# A nanobody against an enterococcal MerR-type protein

The target is an *Enterococcus* protein with a MerR-type helix-turn-helix domain, a fold common in bacterial transcription regulators.

Target sequence: MNISQVAENFDLTPATLRYYEKIGLIPDIQRKNGVRNYNAQDLDWIEFIKCMRSAGLSIESLIDYTRLYHEGPQTADERMKILIKERELLFERYQELKDTLERLDEKIDKYRRGEFSK

The site considered here spans helical and loop residues from target Phe10 to Leu25 and from Lys50 to Asp64. The binder was a 123-residue nanobody, numbered sequentially rather than by an antibody scheme.

Starting sequence: QVQLVESGGGLVQAGGSLRLSCAASGRIFRIDAMAWFRQAPGKEREFVAAVFWSGKTVYADSVKGRFTISRDNAKNTVFLQMNSLKPEDTAVYYCAALGGDPGRPGDSLPLYWGQGTQVTVSS

This is the structural model for those sequences.
Amino acid sequence: MNISQVAENFDLTPATLRYYEKIGLIPDIQRKNGVRNYNAQDLDWIEFIKCMRSAGLSIESLIDYTRLYHEGPQTADERMKILIKERELLFERYQELKDTLERLDEKIDKYRRGEFSK
Amino acid sequence: QVQLVESGGGLVQAGGSLRLSCAASGRIFRIDAMAWFRQAPGKEREFVAAVFWSGKTVYADSVKGRFTISRDNAKNTVFLQMNSLKPEDTAVYYCAALGGDPGRPGDSLPLYWGQGTQVTVSS
């Protein structure tokens, strides 16, 4: 699959995909006759990165994860440590949302009991 | 939506220096990475340098040792100090941002672009 087809599939631009490759967010893409040729593993990786970024994982952590993954299975422990650290950050954001919901529930409960000034 | 405004371009003699800046504004929690790209007439837009929230930097080989990228996280501003300029550095320089509100559903990492600033290096 060429860069234009991949860009369309992921709702990105070719410039963005080249940028992702340059900064190490996706691995170096094989060339066929001087043209980038994305394989199924590359597409799965772009999907993974898109998913992780939508969940809020930092670009820098994903760059480190990408490099380690490409180095091979011996880096599995290091990759796990990155994911654990990102999980901890995500859990902190989850707790903030949870606290907000609790405050909202308390306000709703006051309305249900008729304990409101307006 | 992120808006990027570049400044600092101009005409300079070979061997001279310029400092570009780009300010990001809009509804954004933080910008994970800010970058400079450039496009010479008749050529594809090419990567120049990037700086991450942490201060870590990445440079194209063609500018290593001559250009320095930095950022002010409080102002969401990125700078590019360009030293030892050569005629082949002549291009429109574009600021780019990779960021958004982390954790929003469907918030992929769009690459936002500025309008560009012209840098011309005379021989």
């Amino acid at each position: 699959m060429n860069i234009s087809q991949v860009a369309e599939n992921f709702d990105l631009t070719p410039a963005t995909l080249r940028y992702y490759e340059k900064i190490g967010l996706i691995p170096d893409i094989q060339r066929k006759n001087g043209v980038r040729n994305y394989n199924a593993q590359d597409l799965d990786w772009i999907e993974f990165i898109k998913c992780m970024r939508s969940a809020g994982l930092s670009i820098e952590s994903l760059i480190d994860y990408t490099r380690l993954y490409h180095e091979g299975p011996q880096t599995a422990d290091e990759r796990m440590k990155i994911l654990i650290k990102e999980r901890e950050l995500l859990f902190e954001r989850y707790q903030e949302l949870k606290d907000t919901l609790e405050r909202l529930d308390e306000k709703i409960d006051k309305y249900r009991r008729g304990e409101f000034s307006k | 939506q992120v808006q990027l405004v570049e400044s600092g371009g101009g005409l300079v003699q070979a061997g001279g220096s310029l400092r570009l800046s780009c300010a990001a504004s809009g509804r954004i929690f933080r910008i994970d990475a800010m970058a400079w790209f450039r496009q010479a007439p008749g050529k594809e837009r090419e990567f120049v340098a990037a700086v991450f929230w942490s201060g870590k930097t990445v440079y194209a080989d063609s500018v290593k040792g001559r250009f320095t990228i930095s950022r002010d996280n409080a102002k969401n501003t990125v700078f590019l100090q360009m030293n030892s300029l050569k005629p082949e550095d002549t291009a429109v320089y574009y600021c780019a941002a990779l960021g958004g509100d982390p954790g929003r559903p469907g918030d992929s990492l769009p690459l936002y672009w500025g309008q560009g600033t012209q840098v011309t290096v005379s021989s």

All structures and binding effects here were inferred by computation, not observed. Each variant was made from, and compared with, the best design so far, called the incumbent. Residues are the binder's unless assigned to the target.

## Asp107Tyr/Leu109Val

These CDR3 edits replaced an acid with an aromatic ring and shortened a leucine. The starting design had no reliable pose, so its residues had no known partners. With both adopted, the target was predicted to be held more weakly. The pose remained uncertain.

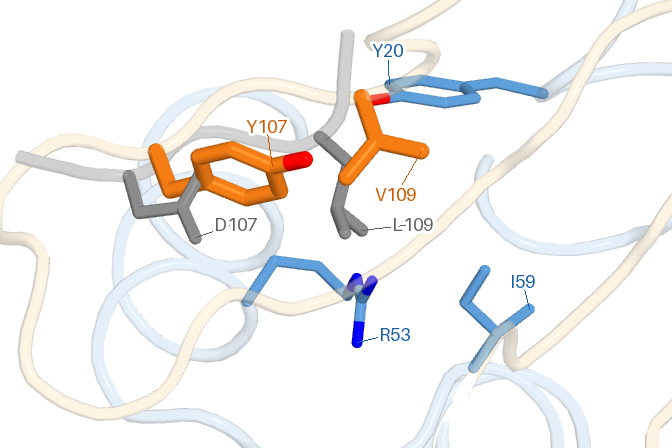
Asp107Tyr/Leu109Val with target Tyr20, Arg53 and Ile59, showing old side chains in gray, new ones in orange and target residues in blue. Each close-up shows one of several predicted models, with close polar atoms joined by dashes; only those that persist from model to model count as bonds in the text.

## Phe52Ile/Ser54Lys

CDR2 lost a ring and gained a positive charge. Predicted engagement with the target faded, and no dependable pose emerged to explain why.

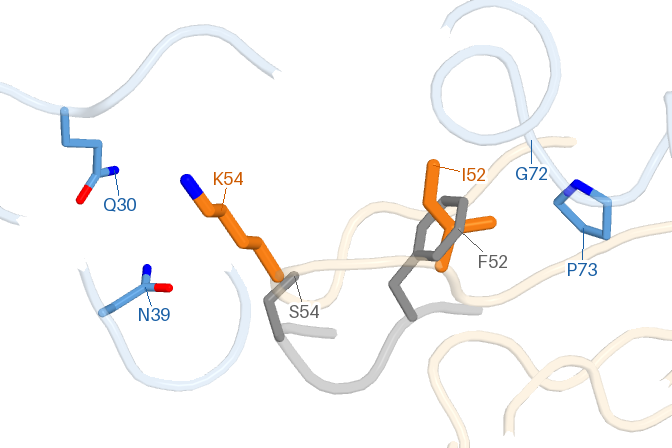
Phe52Ile/Ser54Lys with target Gln30, Asn39, Gly72 and Pro73, the old binder overlaid on the new pose.

## Trp53His/Gly99Trp/Asp107Leu

A CDR2 ring shrank, while CDR3 gained hydrophobic bulk. The variant's modelled grip loosened, and its placement stayed unresolved.

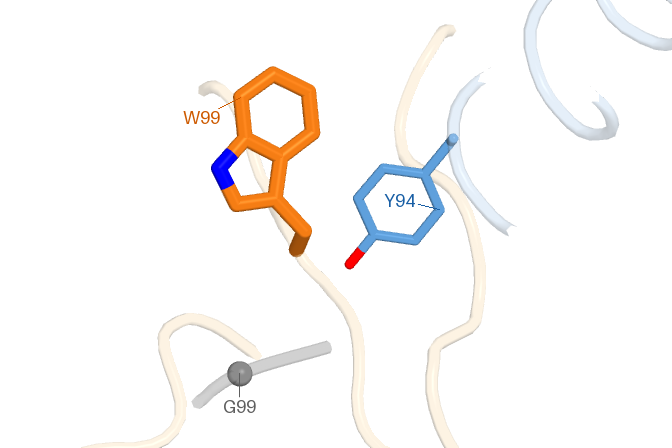
Gly99Trp with target Tyr94, the old binder overlaid on the new pose.

## Pro102Gly/Asp107Asn

These edits freed the CDR3 backbone and removed a negative charge. Placed in the incumbent, they shifted predicted binding unfavorably, with no trustworthy contacts to interpret.

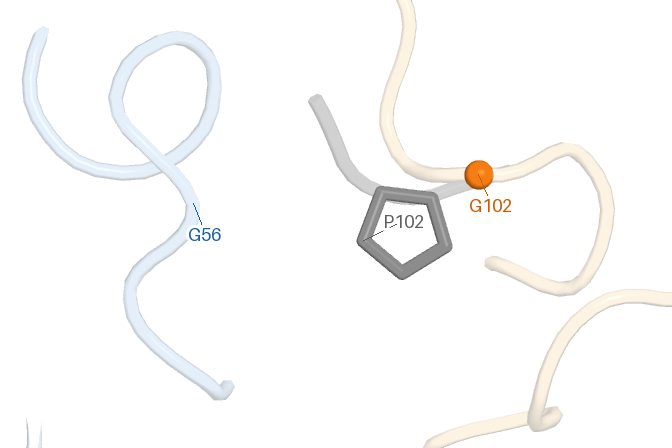
Pro102Gly with target Gly56.

## Arg104Asn/Gly106Ser

Small polar residues replaced an arginine and a glycine in CDR3. Against the incumbent baseline, they lowered computed affinity. The binding geometry was still undefined.

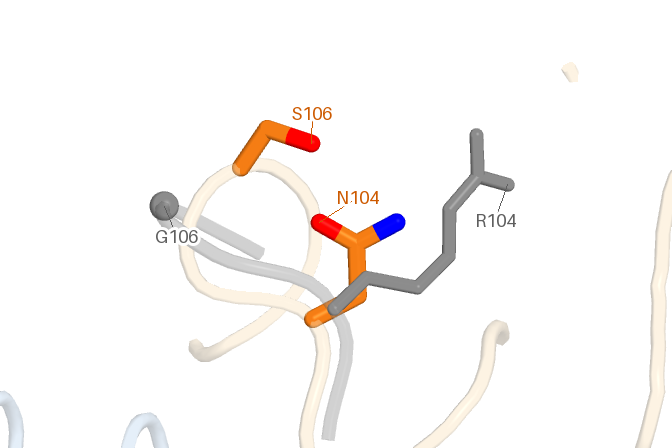
Arg104Asn/Gly106Ser, with no target residue close enough to draw.

## Gly103Ile/Arg104Gln

CDR3 received a branched side chain and lost a positive charge. Predicted affinity was lower than the incumbent's, again without a credible pose.

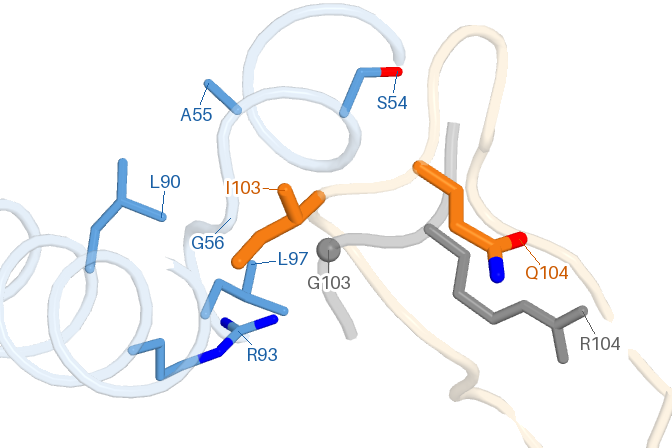
Gly103Ile/Arg104Gln with target Ser54, Ala55, Gly56, Leu90, Arg93 and Leu97.

## Gly103Asn/Leu109Tyr

An amide and a phenol ring enlarged two CDR3 positions. With these in place, the target was expected to be held less tightly. Neither could be assigned a partner.

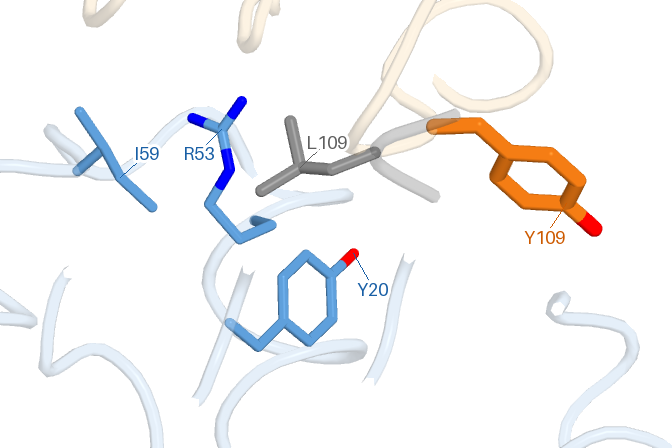
Leu109Tyr with target Tyr20, Arg53 and Ile59.

## Asp32Gly/Gly103Asn

CDR1 gave up an acid while CDR3 took on an amide. Modelled engagement weakened, and the structure was too uncertain to suggest a cause.

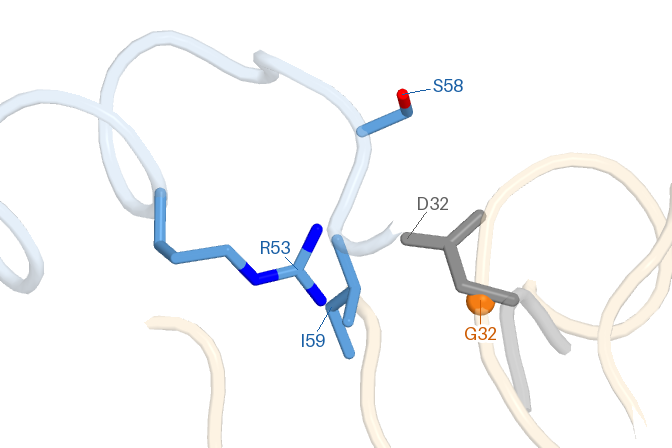
Asp32Gly with target Arg53, Ser58 and Ile59.

## Ser54Gly/Gly99Glu/Leu111Lys

A CDR2 hydroxyl was removed, and opposite charges entered CDR3. The predicted grip slackened, with no settled pose. The starting design remained the incumbent.

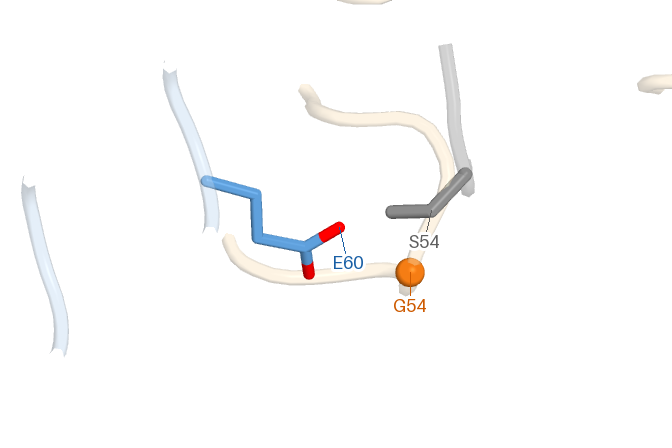
Ser54Gly with target Glu60.

## Ala33Ser/Val58Leu

These edits added a hydroxyl in CDR1 and lengthened a hydrophobic side chain in CDR2. They shifted predicted binding strongly for the better, and both were carried forward.

A reliable pose appeared. Ser33 hydrogen-bonded to target Tyr19, which alanine's methyl could not do, and Leu58 rested against target Lys22 and Ile23. Leucine's extra reach plausibly suited this greasy patch, although the credit could not be divided between the edits.

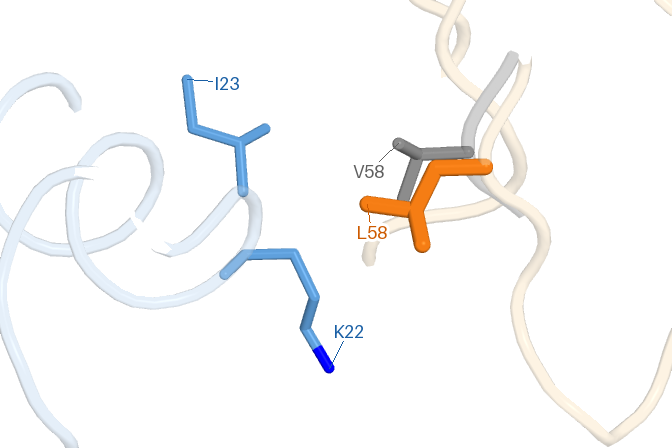
Val58Leu with target Lys22 and Ile23.

## Trp53Glu/Gly100Glu/Asp107Gly

Trp53 in CDR2 had only grazed target Glu60, and Gly100 and Asp107 in CDR3 had no lasting contacts. Relative to the incumbent, the edits raised predicted affinity, and all three were kept.

The new residues made only light contact: Glu53 with target Glu60, Glu100 with target Arg53, and Gly107 with target Lys50, Arg53 and Ser54. Elsewhere, Arg104 gained a salt bridge and a hydrogen bond to target Asp11, the latter through its backbone, and Arg30 leaned on target Arg53. Ser108 lost its backbone bond to target Arg53, and Leu109 left target Lys50. The benefit may have come from CDR3 resettling.

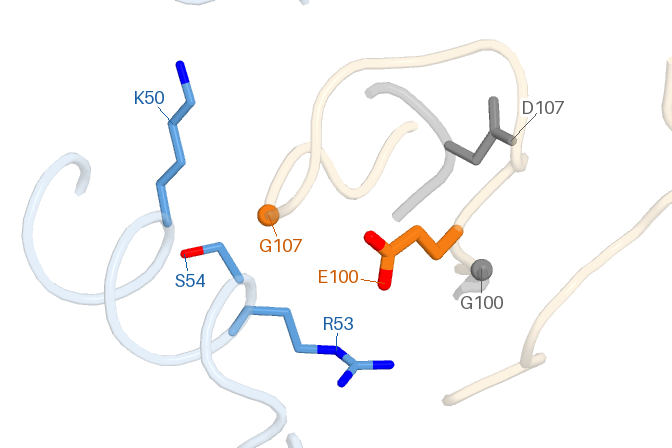
Gly100Glu/Asp107Gly with target Lys50, Arg53 and Ser54, the old binder overlaid on the new pose.

## Arg30Asp/Ser54Tyr

Arg30 in CDR1 had lain against target Arg53 despite their like charges, and Ser54 had hydrogen-bonded to target Glu60 through both backbone and side chain. The variant's predicted affinity was far lower.

The pose became unreliable. Since Asp30 should have relieved a repulsion, a bulky tyrosine disrupting the serine's bonds was the likelier culprit, though it was not tested alone.

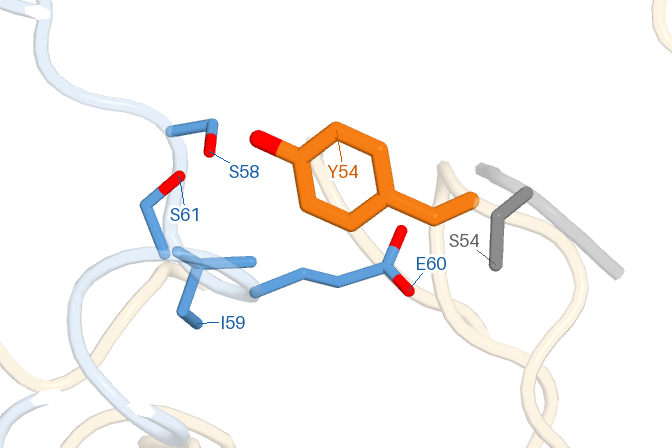
Ser54Tyr with target Ser58, Ile59, Glu60 and Ser61, the variant overlaid on the earlier pose.

## Asp32Gln/Leu98Pro/Gly107Lys

Asp32 had formed a salt bridge with target Arg53 and touched target Ile59. Leu98 in CDR3 had packed against target Tyr19 and Tyr20, while Gly107 skimmed target Lys50, Arg53 and Ser54. With these edits, the target was predicted to be held more weakly.

The binder shifted. Gln32 met target Ser58 and Ile59, bonding to the latter's backbone, Pro98 touched target Ile59, and Lys107 found no stable partner. New contacts, including a salt bridge from Glu44 to target Arg18, apparently did not repay the loss of Asp32's charge pair, the tyrosine packing and Ser33's hydrogen bond.

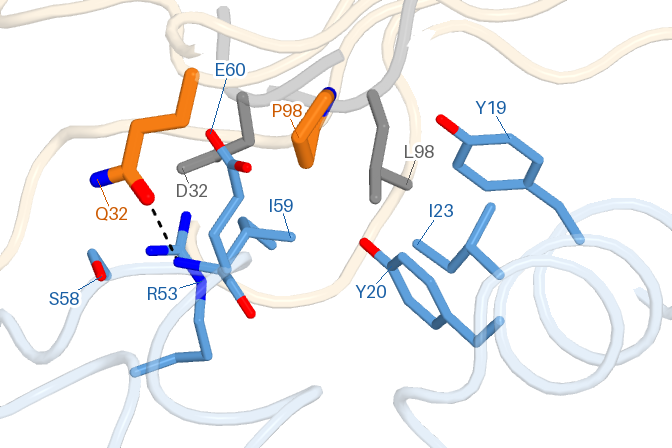
Asp32Gln/Leu98Pro with target Tyr19, Tyr20, Arg53, Ser58 and Ile59.

## Arg30Gln/Glu100Phe/Gly107Glu

Arg30 had rested on target Arg53, which Glu100 and Gly107 only brushed. Computed engagement declined.

Phe100 packed against target Ala55, Gly56 and Arg93, but Gln30 and Glu107 held no steady contacts. Gly99 and Ser108 gained backbone bonds to target Arg53, whereas Arg104 let go of target Asp11 and Leu109 left target Tyr20. The rearranged loop seemed to give up more than it gained.

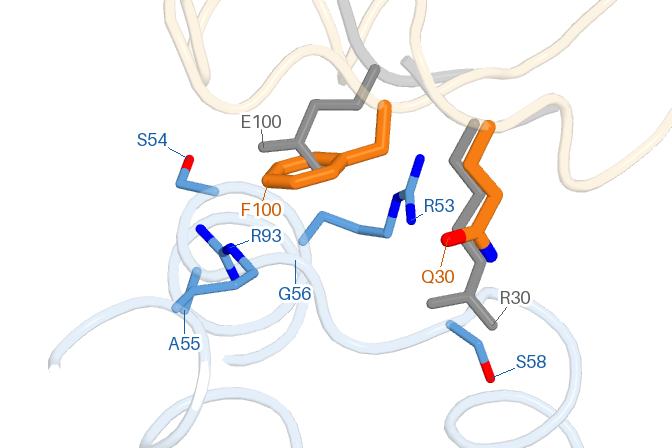
Arg30Gln/Glu100Phe with target Arg53, Ala55, Gly56 and Arg93, the old binder overlaid on the new pose.

## Leu58Ile/Gly107Ser

Leu58 had spanned target Lys22 and Ile23, and Gly107 had sat lightly by target Lys50, Arg53 and Ser54. The modelled grip loosened sharply.

Ile58 reached only target Ile23, perhaps because it branches nearer the backbone. Ser107 merely grazed target Lys50, and Arg104 lost its hydrogen bond to the target Asp11 backbone. These modest changes did not fully explain so large a drop.

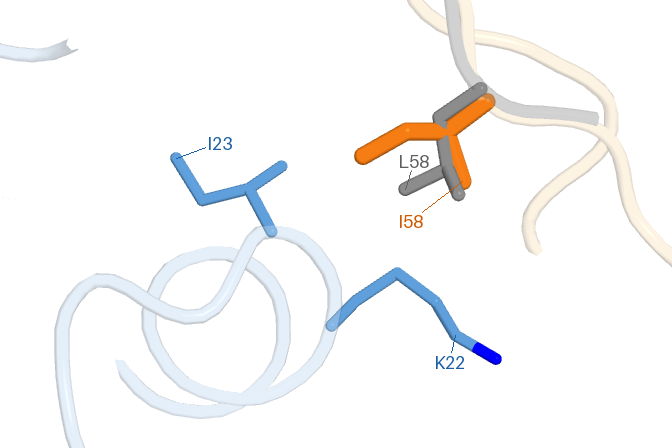
Leu58Ile with target Lys22 and Ile23.

## Gly106Ala/Pro110Tyr

In CDR3, Gly106 had glanced off target Lys50 and Ser54, and Pro110 had hardly reached target Leu12 and Thr16. In the incumbent, these edits shifted predicted binding favorably, and both were retained.

Ala106 kept the same faint contacts, but Tyr110 packed onto target Leu12 and Thr13, and framework Trp113 gained target Ala15. The broad ring probably covered surface that proline could not, though alanine may also have steadied the loop.

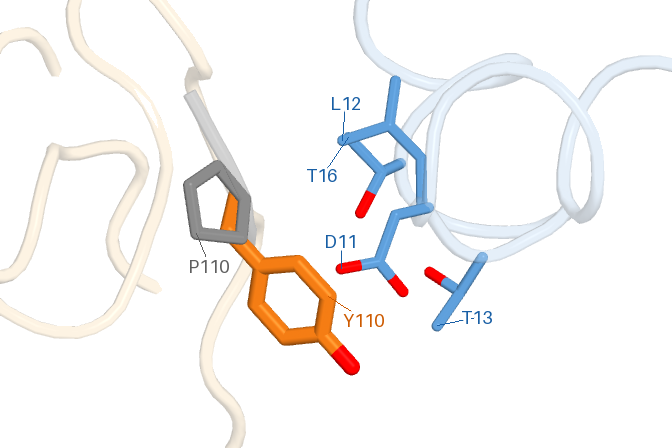
Pro110Tyr with target Asp11, Leu12, Thr13 and Thr16.

## Asp32Phe/Leu98Pro

Asp32 had paired with target Arg53 and touched target Ile59, while Leu98 lay on target Tyr19. From the incumbent baseline, the edits lowered predicted affinity greatly.

No convincing pose survived. Phenylalanine cannot form a salt bridge, and proline shortens the side chain while constraining the backbone, so either could have been responsible.

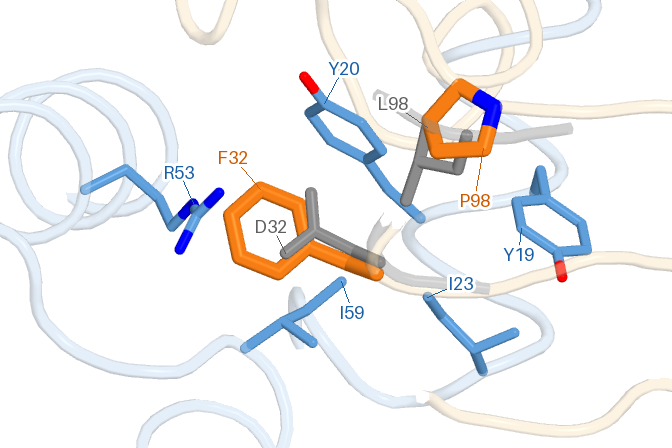
Asp32Phe/Leu98Pro with target Tyr19, Tyr20, Arg53 and Ile59, the variant overlaid on the earlier pose.

## Leu58Val/Glu100Arg/Ala106Gly

Leu58 had covered target Lys22 and Ile23, Glu100 by now formed a salt bridge with target Arg53, and Ala106 brushed target Lys50 and Ser54. Expected affinity fell below the incumbent's.

Val58 lost steady contact, Arg100 lay against target Ser54, and Gly106 grazed only target Lys50. Ala50 gained target Tyr19, but the shorter side chain at 58 and the reversed charge at 100 probably cost more.

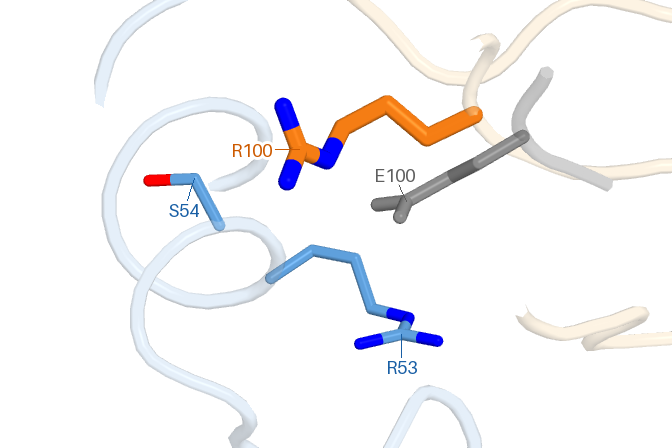
Glu100Arg with target Arg53 and Ser54.

## The resulting design

The best design carried Ala33Ser/Trp53Glu/Val58Leu/Gly100Glu/Gly106Ala/Asp107Gly/Pro110Tyr. It had a confidently modelled interface and was predicted to bind far better than the start.

Final sequence: QVQLVESGGGLVQAGGSLRLSCAASGRIFRIDSMAWFRQAPGKEREFVAAVFESGKTLYADSVKGRFTISRDNAKNTVFLQMNSLKPEDTAVYYCAALGEDPGRPAGSLYLYWGQGTQVTVSS

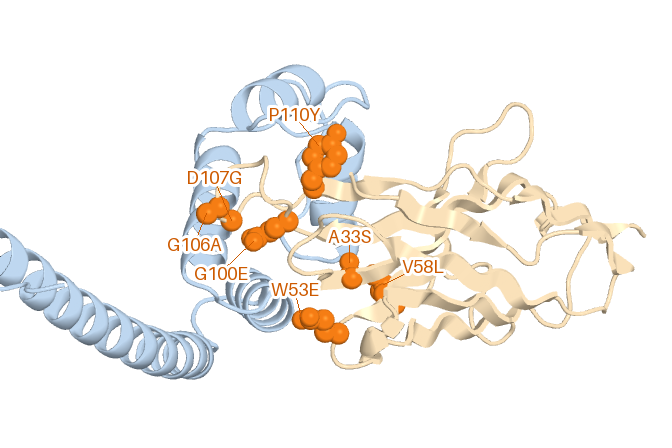
The final complex, with the target pale blue, the binder pale orange and side chains that differ from the start as orange spheres.

## What this target wants

The predictions favor surrounding target Tyr19 with a hydrogen bond from Ser33 and hydrophobic packing from Ala35, Phe37, Phe47, Leu98 and Leu111. Nearby, they favor leucine at 58 for target Lys22 and Ile23, Phe52 over target Ile23 and Ile63, and an aromatic at 110 for target Leu12 and Thr13. Leu109 and Leu111 add backbone bonds to target Tyr20 and Thr16, respectively.

Around this core, the models prefer acids at 32 and 100 for target Arg53, arginine at 104 for target Asp11, and a small hydroxyl at 54 for target Glu60. They disfavor valine or isoleucine at 58, proline at 98, bulk at 54, loss of the acids facing target Arg53, and replacing Gly107. Because every variant combined edits, each preference remains an inference.